# Substitutions in a minibinder against an antitoxin VbhA domain-containing protein

The target was an antitoxin VbhA domain-containing protein from Gammaproteobacteria.

Target sequence: MTDTSTEAHRRACEARTWLREGYVTEAKVAELMQRISDKRGCAAANELREEMRLQWKSRREWWEGAPL

Starting binder: SRRYRRLRELGERNPLVRRPVREIFELIGGEGAFAFLDMEDAKAVRKAVESALKKAKVSPELRELLEEIAEATDRAIAELEAEEAAKKAAASQ

The predicted pose of the binder on its target:
């Protein structure tokens, strides 16, 4: 249980960081996905993109001052 | 973006489109986060655009801005459909 919780929290924090850095527009997201894919492979890029989508949808719960 | 700020301004000035324009921006944010819409939200944006376009007193400027949102939303829907198809193809192997 703890391992699963910790990993989910880390994924959420990583996605939130990219969102706060301004990676929300089509062009910036495409750049980020290419960079992650080059470093860590397509699966990792897709996983990050999916997590960013989840965190964007719930941004009012964690993002003070949202929406941008 | 300057154009999204203008759309929000026009939406607030016209009570007939105020609610659907607010809904659009609640979903896409001020910069237009179309890459992060899921299918449910993309369809909600599309429906909100259609609702606004059907109202009386939609100026040419307001129409043009709403159509830009519709085009971006349609691209997002197409990408989501492609993602789902790829997932189904991979799962079948």
């Amino acid at each position: 249980m703890t391992d699963t919780s910790t990993e989910a929290h880390r994924r959420a924090c990583e996605a939130r960081t990219w969102l706060r850095e301004g990676y929300v527009t089509e062009a910036k997201v495409a750049e980020l996905m290419q960079r992650i894919s080059d470093k860590r492979g397509c699966a990792a890029a897709n996983e990050l993109r999916e997590e960013m989508r989840l965190q964007w949808k719930s941004r009012r719960e964690w993002w003070e001052g949202a929406p941008l | 973006s300057r154009r999204y700020r203008r759309l929000r301004e026009l939406g607030e000035r016209n009570p007939l489109v105020r609610r659907p324009v607010r809904e659009i921006f609640e979903l896409i944010g001020g910069e237009g986060a179309f890459a992060f819409l899921d299918m449910e939200d993309a369809k909600a944006v599309r429906k909100a655009v259609e609702s606004a376009l059907k109202k009386a007193k939609v100026s040419p400027e307001l129409r043009e801005l709403l159509e830009e949102i519709a085009e971006a939303t349609d691209r997002a829907i197409a990408e989501l459909e492609a993602e789902e198809a790829a997932k189904k193809a991979a799962a079948s192997q």

All structures, and each change's effect on binding, were computed rather than measured.

## Glutamate for Phe36, glutamine for Leu37

With glutamate in place of the binder's Phe36 and glutamine in place of Leu37, predicted affinity was far lower than at the start. Phe36, in a loop, had nestled among target Leu19, Val24, Val29, Met52, Arg53 and Trp56, while Leu37 grazed Arg53. The variant could not be placed reliably, plausibly because a charge suited this largely hydrophobic pocket poorly.

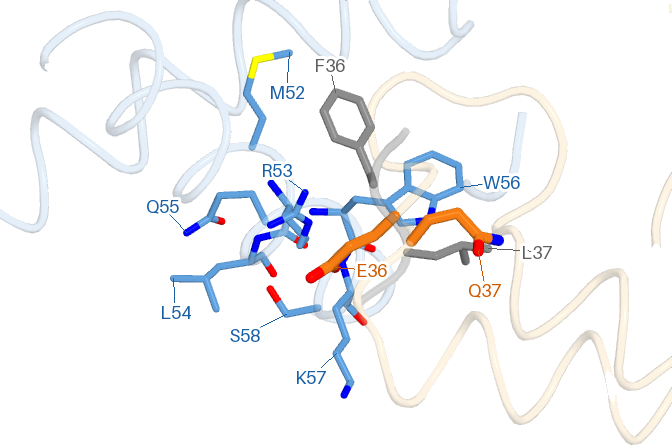
Glu36 and Gln37 are laid onto the earlier pose near target Met52, Arg53 and Trp56, with old side chains gray, new ones orange and target residues blue. Dashes in these pictures mark polar contacts in a single prediction; the discussion ignores those that don't recur across predictions.

## Alanine for Gly32, asparagine for Asp38

In the model, alanine in place of Gly32 and asparagine in place of Asp38 rendered the binder much less sticky. Within the loop, Gly32 had brushed target Val24 and Thr25, and Asp38 had formed a salt bridge with target Lys57. No dependable pose emerged; losing either glycine's flexibility or the charge could have been responsible.

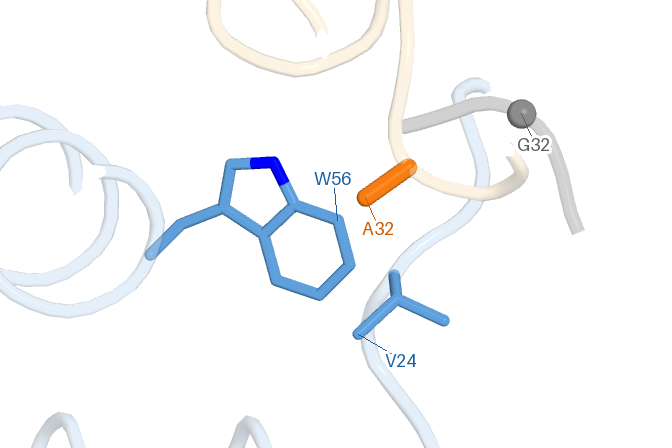
Alanine in place of Gly32 is shown with target Val24 and Trp56.

## Asparagine for Gly32, tryptophan for Glu83

By calculation, asparagine in place of Gly32 and tryptophan in place of Glu83 appeared to compromise binding severely. Glu83, on helix 4, had made salt bridges with target Arg49 and Arg53, which tryptophan cannot form. The pose was uncertain, and the loss of the loop glycine may also have mattered.

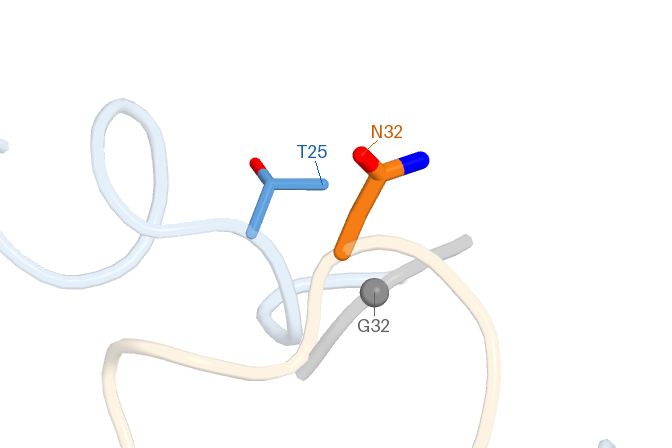
Asparagine in place of Gly32 is shown with target Thr25.

## Tyrosine for Gly29 and Leu80, isoleucine for Ala35

Given tyrosine in place of both Gly29 and Leu80, and isoleucine in place of Ala35, affinity was expected to fall steeply. Gly29 had skimmed target Trp56, Arg59, Pro67 and Leu68, Ala35 had rested on target Val29, and Leu80 had just reached target Arg53. Larger side chains may have crowded these sites, but no trustworthy structure was available to confirm this.

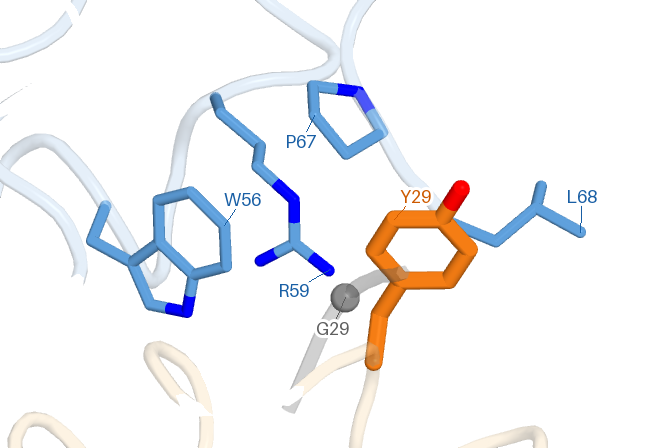
Tyrosine in place of Gly29 is shown with target Trp56, Arg59, Pro67 and Leu68.

## Tyrosine for Glu26, alanine for Glu79

With tyrosine in place of binder Glu26 and alanine in place of Glu79, computed affinity came out far behind the starting design's. Tyr26, on helix 2, kept a backbone hydrogen bond to target Arg59 and also bonded to Arg60, while Ala79 removed a like charge near target Glu26. Losses elsewhere perhaps outweighed these gains: Leu27 gave up its backbone hydrogen bond to target Trp56, and Glu40 its salt bridge to target Lys57.

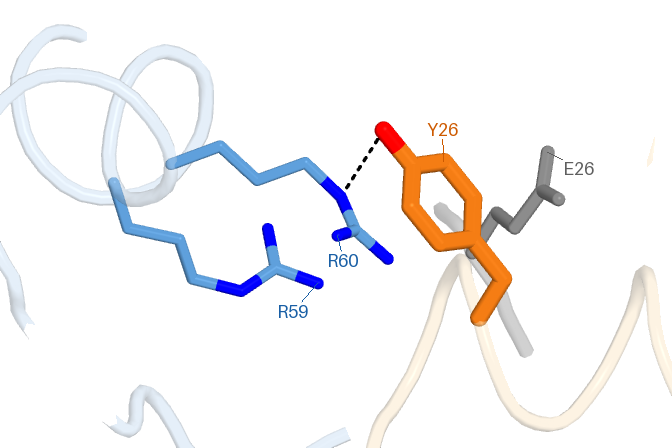
Tyrosine in place of binder Glu26 is shown with target Arg59 and Arg60.

## Alanine for Leu37, tryptophan for Asp41

Modelled affinity was much lower with alanine in place of Leu37 and tryptophan in place of Asp41. Neither new residue held a lasting target contact, whereas Asp41, on helix 3, had paired with target Lys57. Links from Leu27 to target Trp56 and from Arg75 to target Glu26 also disappeared, suggesting a wider disturbance.

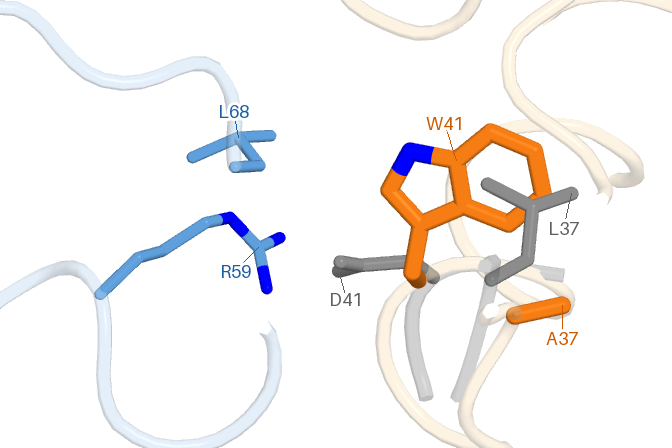
Trp41 and Ala37 are shown with target Arg59 and Leu68, the old binder laid onto the new pose.

## Phenylalanine for Arg75, methionine for Leu80, alanine for Glu83

Phenylalanine in place of Arg75, methionine in place of Leu80 and alanine in place of Glu83 left the binder's predicted grip far weaker. No reliable pose was found. Helix 4 lost the charges that had paired with target Glu26, Arg49 and Arg53, which may have helped orient the binder.

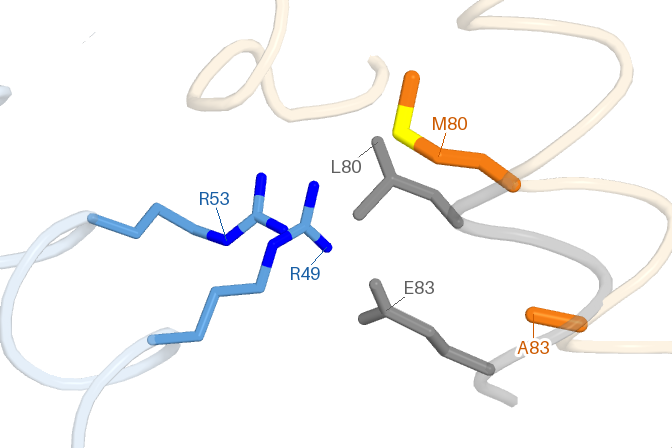
The substitutions to Ala83 and Met80 are shown with target Arg49 and Arg53.

## Leucine for Ala33, proline for Phe36, histidine for Glu83

Leucine in place of Ala33, proline in place of Phe36 and histidine in place of Glu83 appeared to impair computed binding greatly. Together they altered a small residue against target Trp56, the pocket's occupant and the acid facing target Arg49 and Arg53. Without a credible pose, the cause remained unresolved.

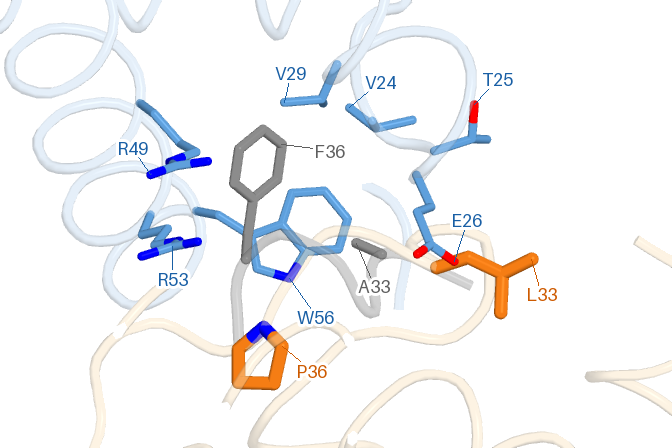
The substitutions to Pro36 and Leu33 are shown with target Val24, Val29, Arg53 and Trp56.

## Valine for Gly30, proline for Ala35

With valine in place of Gly30 and proline in place of Ala35, affinity was expected to increase. Val30 only grazed target Pro67 and Leu68. Pro35 kept alanine's contact with target Val29, added packing against Thr25 and Glu26, and made a backbone hydrogen bond to Arg53. Its ring may have both extended the contact and stiffened the loop, although neither substitution was tested alone. This variant replaced the starting binder as the working design.

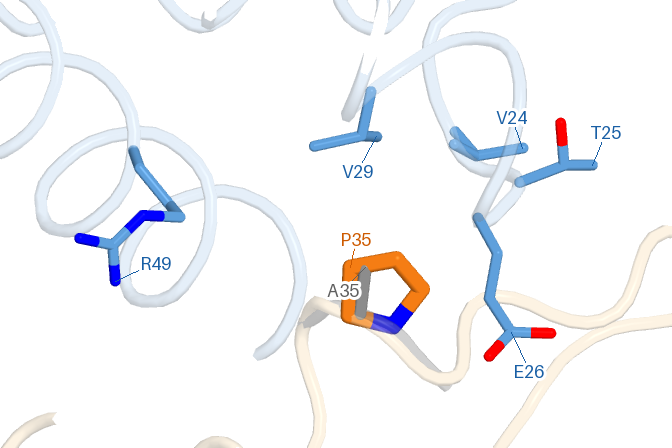
Proline in place of Ala35 is shown with target Thr25, Glu26 and Val29.

## Methionine for Ile28, tryptophan for Phe36 and Asp38

With methionine in place of Ile28 and tryptophan in place of both Phe36 and Asp38, predicted affinity finished far behind the working design's. Met28 remained peripheral, and Trp36 occupied the pocket and bonded to the backbone of target Tyr23. Trp38 traded the salt bridge to target Lys57 for packing on Glu50, Arg53 and Leu54. Pro35 lost its contact with target Thr25 and its bond to Arg53, so the added bulk may have unseated the loop.

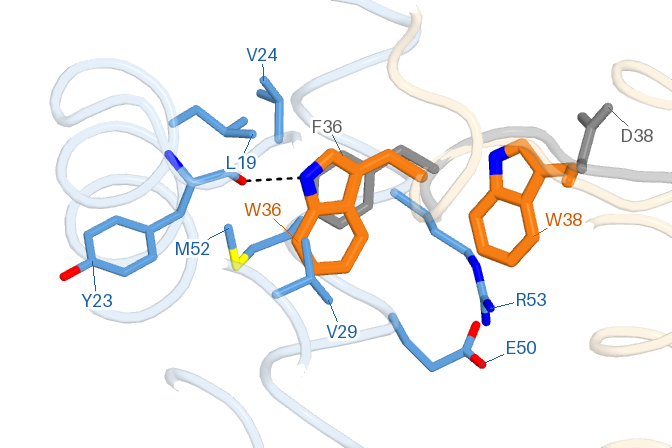
The substitutions to Trp36 and Trp38 are shown with target Tyr23, Glu50, Met52 and Arg53.

## Isoleucine for Phe25, valine for Phe36, histidine for Ala72

Computed affinity was far lower with isoleucine in place of Phe25, valine in place of Phe36 and histidine in place of Ala72. Phe25 and Ala72 had only brushed target Leu68 and Glu26, respectively. Short, beta-branched valine may have fitted the pocket badly, or the helix substitutions may have disturbed the fold; the pose was too uncertain to tell.

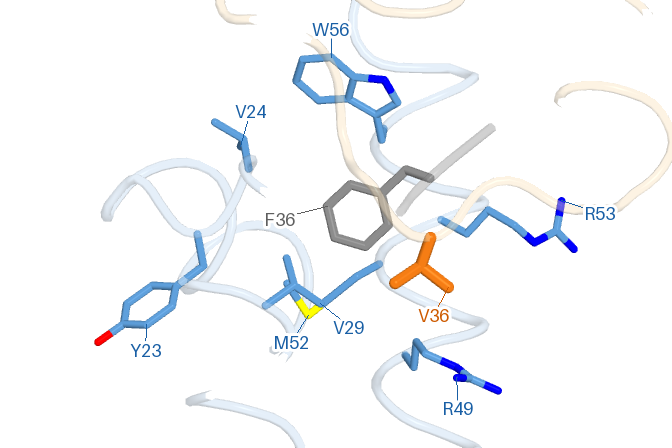
Valine in place of Phe36 is shown with target Val24, Val29, Met52 and Trp56.

## Methionine for Leu27, valine for Ile28, phenylalanine for Glu31

Methionine in place of Leu27, valine in place of Ile28 and phenylalanine in place of Glu31 made the modelled binder much less sticky. Met27 preserved the backbone bond to target Trp56, Val28 still grazed that residue, and Phe31 added target Pro67 to an existing contact with Val24. These contacts did not explain the decline.

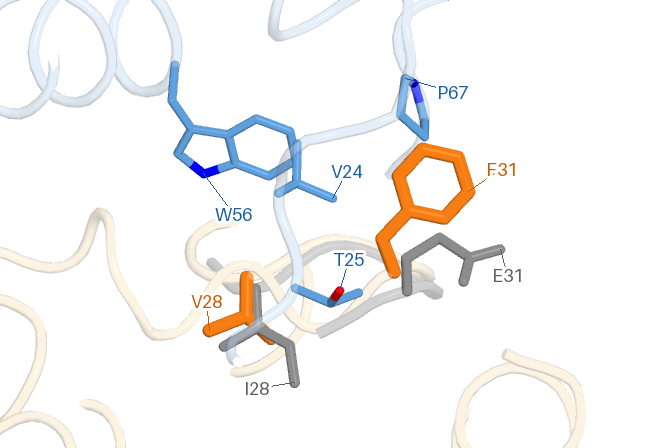
The substitutions to Phe31 and Val28 are shown with target Val24, Trp56 and Pro67.

## Aspartate for Ala33

According to the prediction, aspartate in place of Ala33 damaged binding heavily. Alanine had lain against target Trp56. Aspartate instead met target Thr25 and Glu26, gaining a hydrogen bond but bringing negative charges together. The binder shifted, and helix 2 lost its backbone bonds to target Arg59 and Trp56, suggesting that a small nonpolar residue here helped seat it.

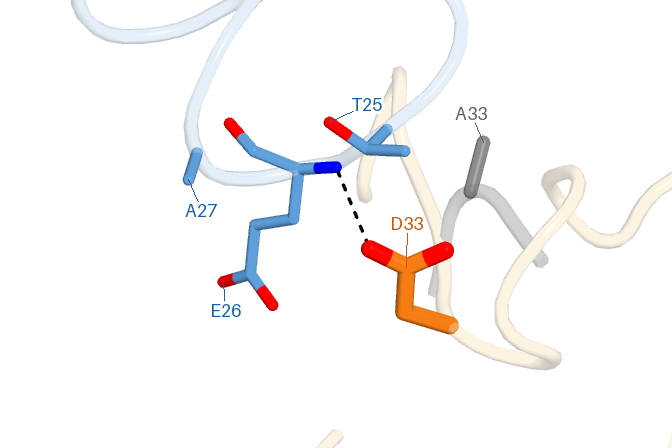
Aspartate in place of Ala33 is shown with target Thr25, Glu26 and Ala27, the old binder laid onto the new pose.

## Proline for Val30

With proline in place of Val30, affinity was predicted to rise. Where valine had made only glancing contact, proline settled against target Pro67 and Leu68, and Asp38 regained packing against target Lys57. The rigid nonpolar ring probably suited both this surface and the loop's shape. Pro30 joined the working design.

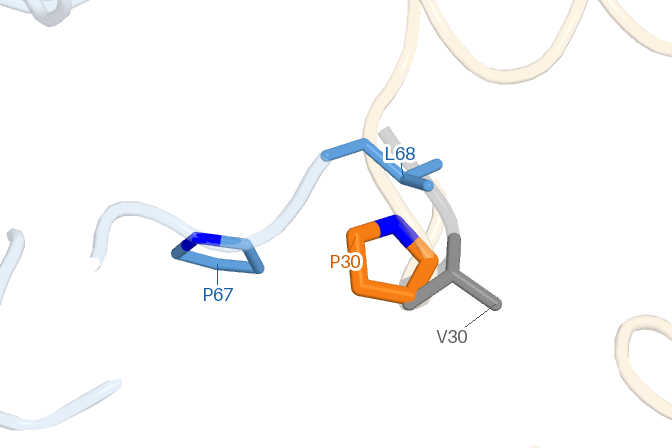
Proline in place of Val30 is shown with target Pro67 and Leu68.

## Tryptophan for Tyr4, glutamate for Leu16, leucine for Phe36

The variant with tryptophan in place of Tyr4, glutamate in place of Leu16 and leucine in place of Phe36 came out ahead in computed affinity. Positions 4 and 16 had no persistent target contact before or after. Leu36 covered less of the pocket, retaining target Val24, Met52 and Trp56, but Glu79 gained a salt bridge to target Arg49 and Leu80 packed against target Arg53. The smaller side chain may have let helix 4 settle closer, though the other substitutions could have contributed. All three were carried forward.

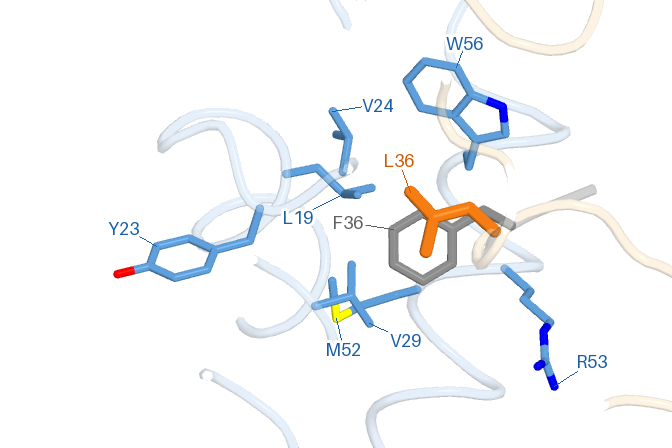
Leucine in place of Phe36 is shown with target Val24, Met52, Arg53 and Trp56.

## Aspartate for Glu31

With aspartate in place of Glu31, predicted affinity was about the same as the working design's. Both acids merely skimmed target Val24 and Thr25, so shortening this loop side chain presumably changed little. Glu31 was retained.

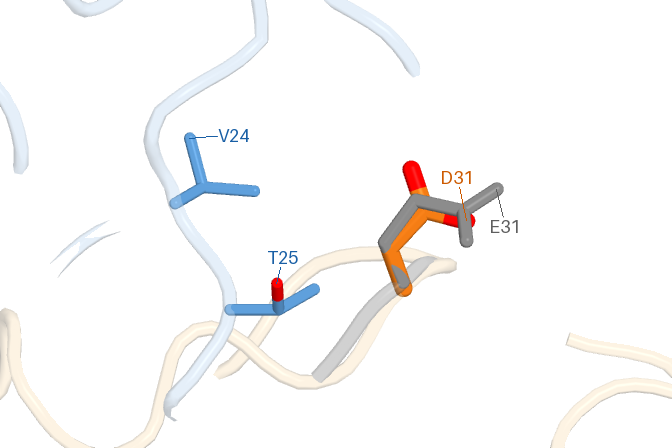
Aspartate in place of Glu31 is shown with target Val24 and Thr25.

## Final design and target preferences

The best design carried Trp4, Glu16, Pro30, Pro35 and Leu36, and was predicted to bind far better than the starting binder.

Final sequence: SRRWRRLRELGERNPEVRRPVREIFELIGPEGAFPLLDMEDAKAVRKAVESALKKAKVSPELRELLEEIAEATDRAIAELEAEEAAKKAAASQ

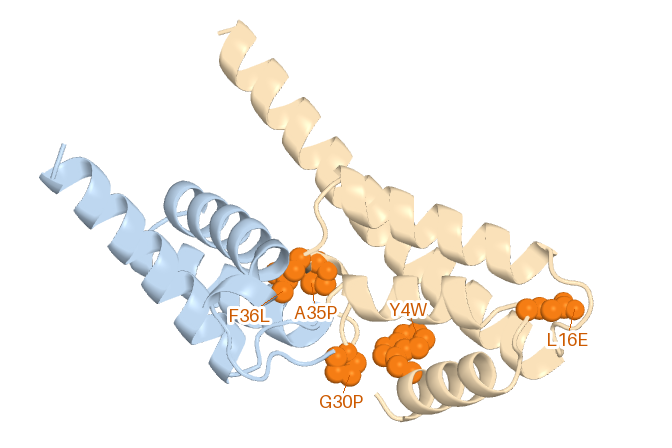
The final complex is shown with the target pale blue, the binder pale orange and the substituted side chains as orange spheres.

The predictions favored a binder loop with compact nonpolar side chains: proline at 30 against target Pro67 and Leu68, alanine at 33 against Val24 and Trp56, proline at 35 against Thr25, Glu26 and Val29, and leucine at 36 in the hydrophobic pocket, which also accepted phenylalanine. Backbone hydrogen bonds from binder positions 26 and 27 to target Arg59 and Trp56 flanked the loop, and binder Arg8 bonded to the backbone of target Leu68.

Around this core, the models favored complementary charges: binder Asp38, Glu40 and Asp41 facing target Lys57, Glu79 facing target Arg49, Glu83 facing target Arg49 and Arg53, and Arg75 and Lys87 facing target Glu26 and Glu50, respectively. They disfavored aspartate at 33. Less certainly, because the substitutions came in combination, they also disfavored replacing Gly32, removing salt bridges, and placing glutamate, proline, valine or tryptophan at 36.